Interviewer: The target is a DUF971 domain-containing protein from Planctomycetota: MTPSRLVGTADGLTLEWPDGQRGTVTWKTLRDRCPCAVCRVARAETTPLPDLPVLSLAEARPLRATAMNPVGNYAYQVDFNDGHRSGIFPFDLLRQLSVPSVG

The starting nanobody, numbered sequentially along its chain, is: QVQLQESGGGLVQAGGSLRLSCAASGTDIPLYNMGWYRQAPGKEREFVATIYVHGFELYADSVKGRFTISRDNAKNTVYLQMNSLKPEDTAVYYCAVWEGRRREPDYWGQGTQVTVSS

Predicted starting complex, target first:
């Protein structure tokens, strides 16, 4: 099922579907669930997350997409503002990761 | 050989609205991903909004909820509806287009001035 509308903002990606469903997924969730080989290997390791470095307040920016391009008739490639550009998200994955809009 | 023709700029009071348009024309040109950028005096050109051929819309944080981008593929035209305008939106607005998976615009418009008075 192909999305009928996609809208990206600072809050994340909003998807509308031909069956009338709407859902939203944050850019962080997409980044954390990126299906590329490197990210899949990192998730398959059961290593606890280390303490994260403290972000500079002056340069701290929420994670967001900088580009989103179709791949065939089945997916979108998403470029993130952290430089990650290898994530190809099938439409089914996007729907699975999105949270239905509440009311 | 593509030509970009921008229109809709002008002077408006804070809280007002403007609608920019940009038509791409030429012989045997493709459908483009299309976007708007702006440059205020003494500042670098910044991204405002993009609409892809397949309908994905992307907005800068500073315009979220106030600006809406749209396109008319039959006219190869992009629009920017600007609502709730603020003085900080004052800038020259540039239409930009690119083909496919490029990460920077191939062609730029001449720019149209938007001035928002307090």
């Amino acid at each position: 099922m192909t999305p009928s509308r996609l809208v990206g903002t600072a809050d994340g990606l909003t998807l509308e579907w031909p069956d009338g469903q709407r859902g939203t997924v944050t850019w962080k969730t997409l980044r954390d669930r990126c299906p590329c080989a490197v990210c899949r290997v990192a998730r398959a390791e059961t290593t606890p997350l280390p303490d994260l470095p403290v972000l500079s307040l002056a340069e701290a920016r929420p994670l967001r997409a900088t580009a989103m391009n179709p791949v065939g008739n089945y997916a979108y490639q998403v470029d993130f503002n952290d430089g990650h550009r290898s994530g190809i998200f099938p439409f089914d994955l996007l729907r699975q990761l999105s949270v239905p809009s509440v009311g | 050989q593509v030509q970009l023709q921008e229109s809709g700029g002008g002077l408006v009071q804070a809280g007002g609205s403007l609608r920019l348009s940009c038509a791409a024309s030429g012989t045997d040109i493709p459908l483009y991903n299309m976007g708007w950028y702006r440059q205020a005096p003494g500042k670098e050109r910044e991204f405002v909004a993009t609409i892809y051929v397949h309908g994905f819309e992307l907005y800068a944080d500073s315009v979220k909820g106030r600006f809406t981008i749209s396109r008319d593929n039959a006219k190869n035209t992009v629009y920017l509806q600007m609502n709730s305008l603020k003085p900080e939106d004052t800038a020259v607005y540039y239409c930009a287009v690119w083909e496919g998976r490029r990460r920077e615009p191939d062609y730029w418009g001449q720019g149209t001035q938007v001035t928002v008075s307090s």

Designer: Every structure and binding outcome here is a computational prediction, and none comes from an assay.

Interviewer: What does R103W do in the nanobody's CDR3?

Designer: The starting design has no reliable placement on the target, so Arg103 has no known partners. The candidate is predicted to bind worse. It cannot be placed reliably either, which leaves the cost of tryptophan unexplained.

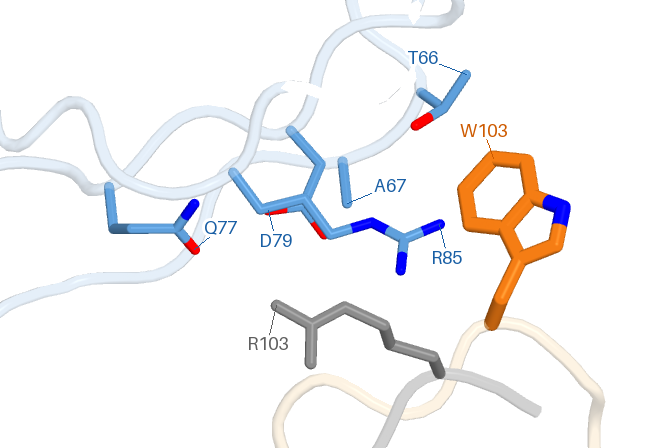
R103W is shown with target Thr66, Asp79 and Arg85, with the old side chain gray, the new one orange and target residues blue. These views use one predicted model apiece and draw its polar contacts as dashes; the discussion ignores those that don't recur across predictions.

Interviewer: What about F56L+L58G+R103K?

Designer: This shrinks two CDR2 side chains and keeps the positive charge at 103, all at positions without established contacts. It is expected to be a weaker binder than the start. Its position stays uncertain, and no single mutation can be blamed.

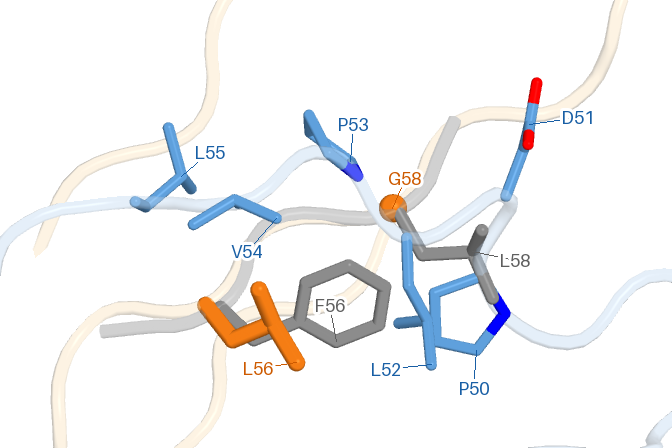
F56L+L58G is shown with target Pro50 through Leu55, the parent overlaid on the candidate's pose.

Interviewer: And R101Y+R103D?

Designer: Two CDR3 arginines, neither with a defined partner, give way to an aromatic and an acid. The candidate is predicted to bind worse. The loop loses considerable positive charge, but there is no dependable structure to show whether that matters.

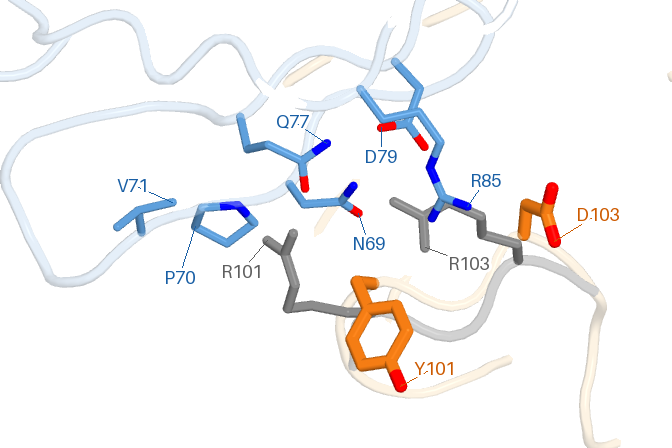
R101Y+R103D is shown with target Asn69, Gln77, Asp79 and Arg85.

Interviewer: How does F56M fare on its own?

Designer: Flexible methionine replaces the ring of binder Phe56, whose surroundings are unresolved. A weaker binder is expected. The complex remains ill defined, though this single change suggests that the ring is useful.

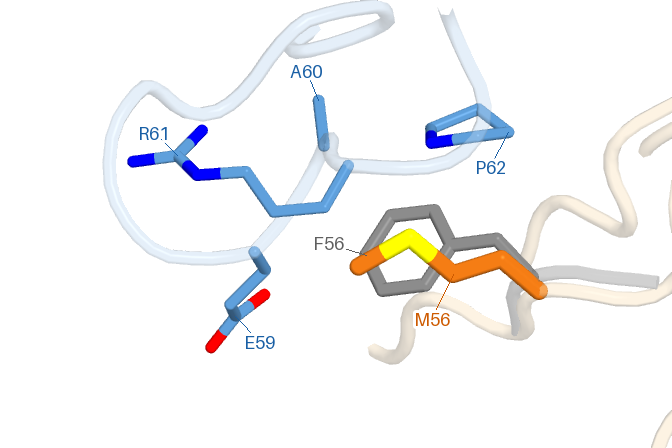
F56M is shown with target Glu59 through Pro62, the parent overlaid on the candidate's pose.

Interviewer: What happens with F56V+E57V?

Designer: Valines replace a ring and an acid in CDR2, again with no contacts to go on. This is predicted to bind worse, and no trustworthy binding mode emerges to explain why.

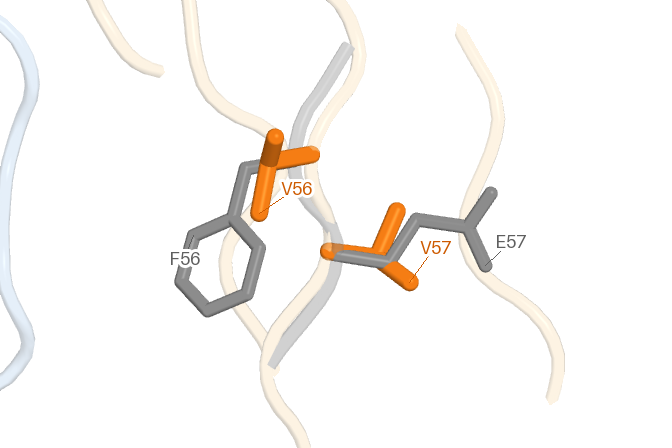
F56V+E57V is shown with the parent overlaid on the candidate's pose and no target residue in range.

Interviewer: And a change as small as V53I?

Designer: It adds one carbon to binder Val53, which has no assignable partner. The candidate is expected to be a weaker binder. Its placement is too uncertain to offer a reason, and the starting design remains the parent.

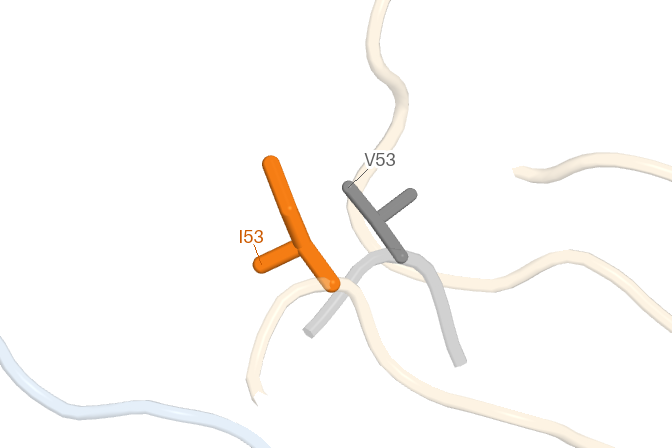
V53I is shown with no target residue close enough to draw.

Interviewer: What does N33R do in CDR1?

Designer: It swaps the short, neutral Asn33, whose contacts are unknown, for a long, positive side chain. The candidate is predicted to bind better and becomes the parent. The nanobody now has a defined position, with CDR2 along the target strand around Val7 and Gly8. Arg33 itself only grazes target Thr66, which hardly explains the gain, so it may help indirectly.

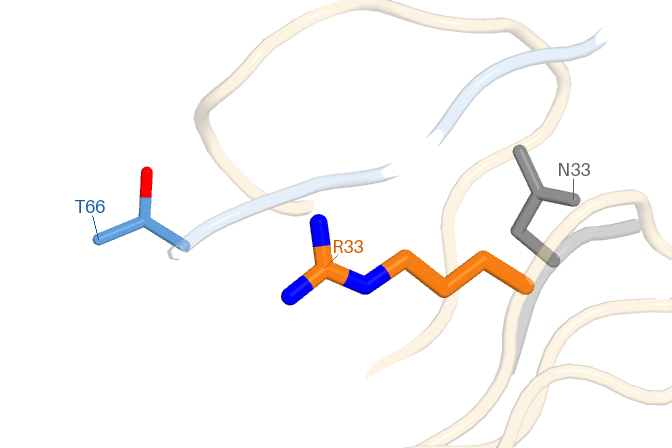
N33R is shown with target Thr66.

Interviewer: On that parent, what about L58I+G100E+D106Q?

Designer: Binder Leu58 rests against target Gly8 and Thr66, while Gly100 and Asp106 in CDR3 make no lasting contact. The combination is predicted to bind worse. The placement becomes uncertain again, and the reshaped side chain at 58 cannot be separated from the CDR3 changes as a cause.

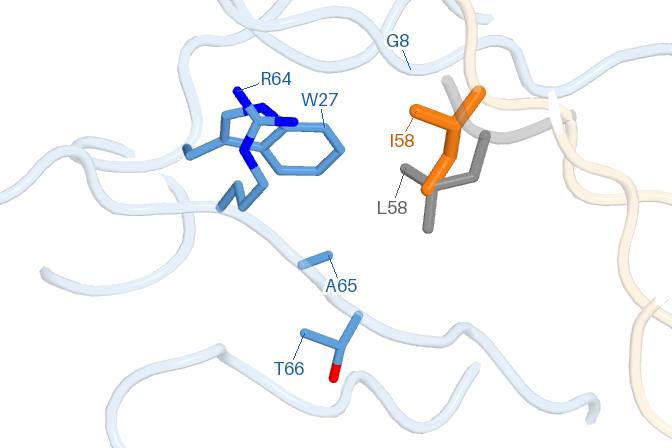
L58I is shown with target Gly8, Ala65 and Thr66.

Interviewer: How about D28K+R101G?

Designer: Binder Asp28 in CDR1 has no steady partner, but Arg101 lies against target Asn69. This candidate is expected to be a much weaker binder, and it has no clear binding mode. Glycine removes a contacting side chain and may loosen CDR3, although the charge reversal at 28 could contribute.

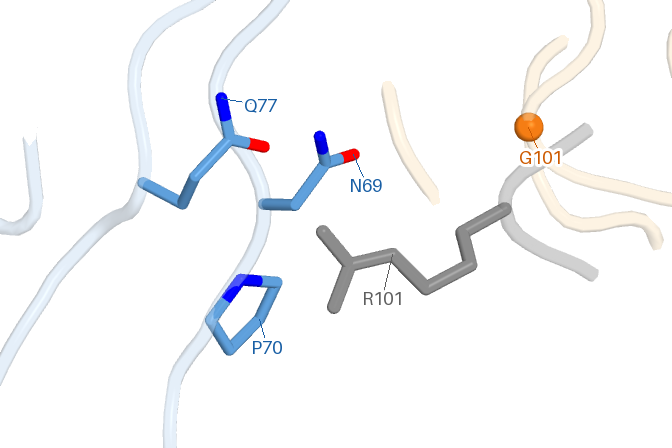
R101G is shown with target Asn69, Pro70 and Gln77.

Interviewer: What comes of F56Y+Y59I?

Designer: Binder Phe56 nestles among target Leu6, Gly8, Leu13 and Met68. Binder Tyr59 touches target Val7 and makes backbone hydrogen bonds to Gly8 and Arg64. The pair is predicted to bind far worse, with no dependable placement. A tyrosine hydroxyl may suit the greasy patch around position 56 poorly, or branched isoleucine may disturb the backbone pairing.

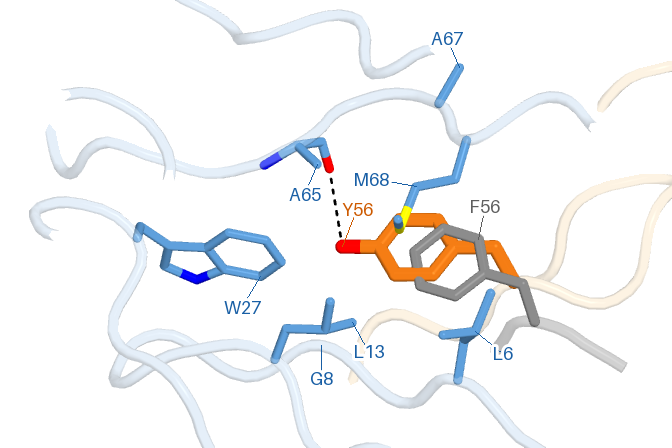
F56Y is shown with target Leu6, Leu13, Trp27 and Met68.

Interviewer: And Y52M+L58I?

Designer: In CDR2, Tyr52 only skims target Thr66 through Asn69, and Leu58 contacts target Gly8 and Thr66. This candidate is predicted to bind far better, so both mutations carry forward.

Met52 settles against target Ala67 and Met68, while Ile58 keeps the Thr66 contact. Binder Arg33 gains a hydrogen bond to the target's Thr66 backbone, Phe56 reaches target Ala67, and Arg101 forms a salt bridge with target Asp79. In exchange, binder Tyr32 leaves target Pro70, and binder Asp61 loses target Ala10 and its salt bridge to Arg64. Flexible methionine may fit this strand better than a rigid ring does, but neither mutation appears alone, so the credit belongs to the pair.

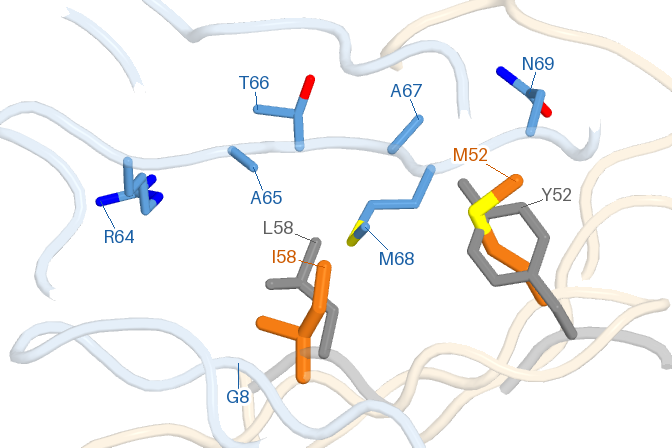
Y52M+L58I is shown with target Gly8, Thr66, Ala67 and Met68.

Interviewer: What does Y32R+E57L+Y59H do?

Designer: Binder Tyr32 hydrogen-bonds to target Asn69. Binder Glu57 lies against target Arg5 and Val7, forms a salt bridge with that arginine, and pairs its backbone with Leu6 and Gly8. Binder Tyr59 continues along target Val7 and Gly8. A much weaker binder is expected, and its contacts cannot be assigned. Leucine cannot keep the salt bridge, which is one plausible cost among the three changes.

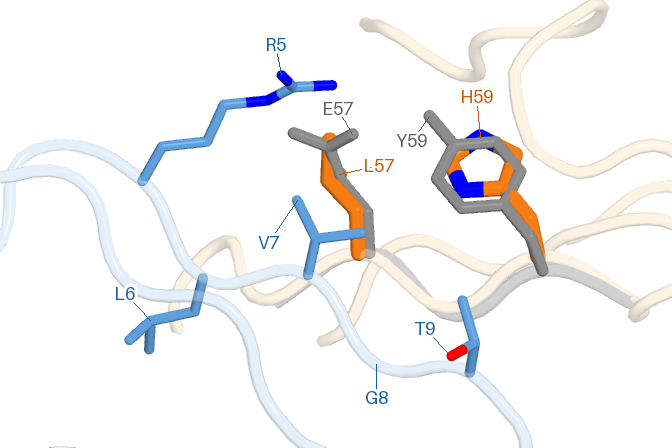
E57L+Y59H is shown with target Arg5 through Thr9, the candidate overlaid on the parent's pose.

Interviewer: And W98Y+E99K+G100E?

Designer: None of these CDR3 residues touches the target consistently. The candidate is predicted to bind far worse and loses its defined position. Direct contacts don't explain that, but the stretch may shape the loop that presents Arg101.

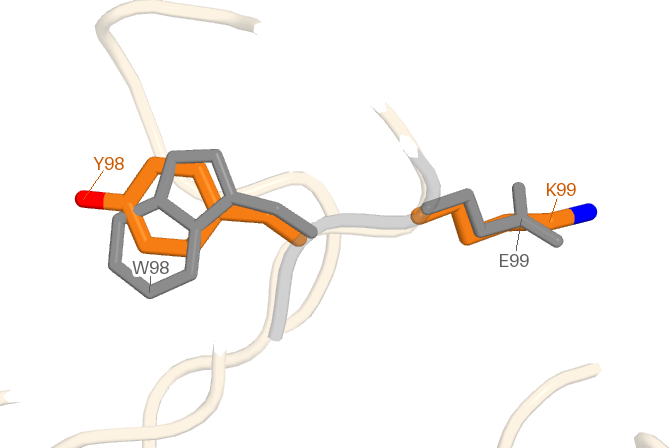
W98Y+E99K is shown with no target residue near enough to draw.

Interviewer: What about I29S+G100E+D106Q?

Designer: Ile29 in CDR1 has no persistent target contact, nor do Gly100 and Asp106 in CDR3. This is expected to be a stronger binder, and it becomes the parent. The new residues make no steady contacts either, so any effect is presumably indirect. G100E+D106Q also appears in an earlier losing candidate, so either I29S supplies the gain or their effect depends on the surrounding sequence.

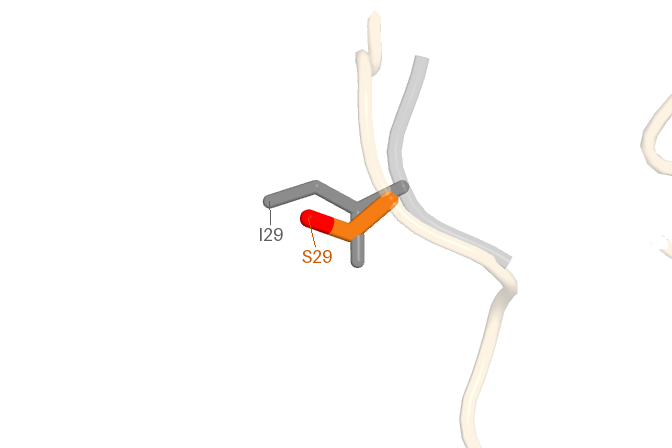
I29S is shown with no target residue within drawing range.

Interviewer: How does Y32F fare?

Designer: It removes just the hydroxyl from binder Tyr32, which hydrogen-bonds to target Asn69. The candidate is predicted to bind far worse. Phe32 merely brushes Asn69. The hydroxyl appears to matter, perhaps because a polar tip suits this spot or helps seat the loop, though this doesn't prove that the particular bond is essential.

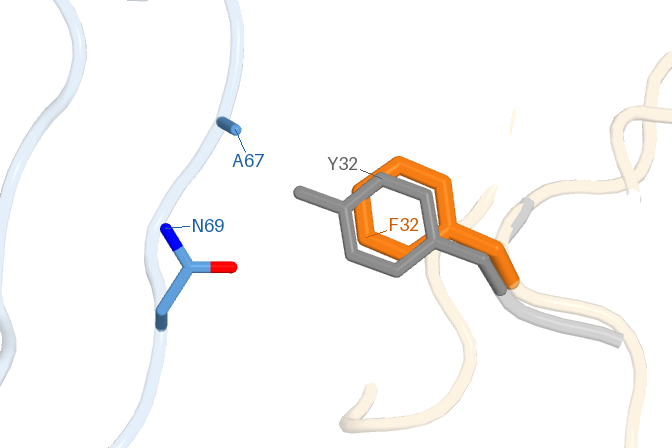
Y32F is shown with target Ala67 and Asn69.

Interviewer: What happens with F56L+Y59H+R101E?

Designer: Binder Phe56 sits against target Leu6, Gly8, Ala65, Ala67 and Met68, and Tyr59 runs along target Val7 and Gly8. Binder Arg101 pairs with target Asp79, close to the like-charged Arg85. The candidate is expected to be a much weaker binder, with no reliable placement. Glutamate may be repelled by Asp79, and leucine may fill the hydrophobic patch less fully, but the three effects cannot be separated.

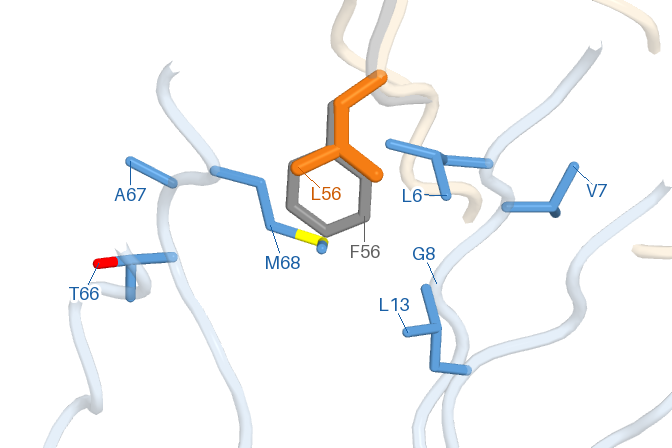
F56L is shown with target Leu6, Leu13, Ala67 and Met68, the candidate overlaid on the parent's pose.

Interviewer: And Y59E?

Designer: Binder Tyr59 leans on target Val7 and shares a backbone hydrogen bond with Gly8. The candidate is predicted to bind about as well as the parent, which stays in place. Glu59 keeps both contacts, suggesting that the backbone matters more here than the ring. Binder Tyr32 also loses its bond to target Asn69 at no evident cost, so that bond alone may not explain Y32F.

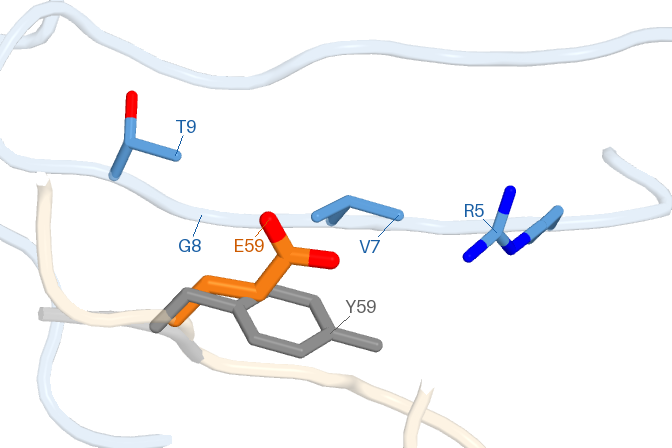
Y59E is shown with target Arg5, Val7, Gly8 and Thr9.

Interviewer: Where does that leave the design?

Designer: The best overall carries I29S+N33R+Y52M+L58I+G100E+D106Q. It is predicted to bind far better than the start, with a confidently modelled interface.

Its sequence is: QVQLQESGGGLVQAGGSLRLSCAASGTDSPLYRMGWYRQAPGKEREFVATIMVHGFEIYADSVKGRFTISRDNAKNTVYLQMNSLKPEDTAVYYCAVWEERRREPQYWGQGTQVTVSS

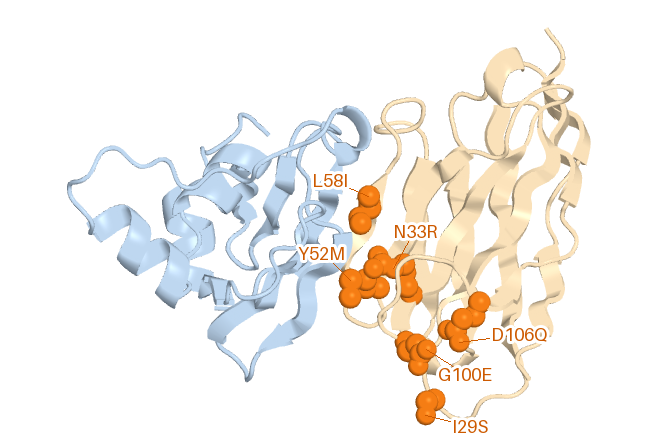
The whole final complex is shown with the target pale blue, the binder pale orange and side chains that differ from the start as orange spheres.

Interviewer: What does this target want from a binder?

Designer: The predictions favor a CDR2 whose backbone, at positions 57 and 59, pairs with the target strand at Leu6 and Gly8. Beside it they favor nonpolar side chains: Phe56 on the patch around target Leu6 and Met68, Met52 against target Ala67 and Met68, and Ile58 against target Thr66. Binder His54 adds a contact with target Pro70.

Around that core, the model shows complementary charges, with binder Glu57 meeting target Arg5, binder Arg101 meeting target Asp79, and framework Lys64 meeting target Asp11. In CDR1, the predictions favor tyrosine at 32, near target Asn69, and arginine at 33, reaching the backbone of target Thr66.

They argue against removing the Tyr32 hydroxyl or replacing Phe56. Changing Glu57, Arg101 or the Trp98 and Glu99 pair also looks risky, although that evidence comes only from combined mutations. Position 59 accepts glutamate as well as tyrosine, with the backbone pairing intact in both.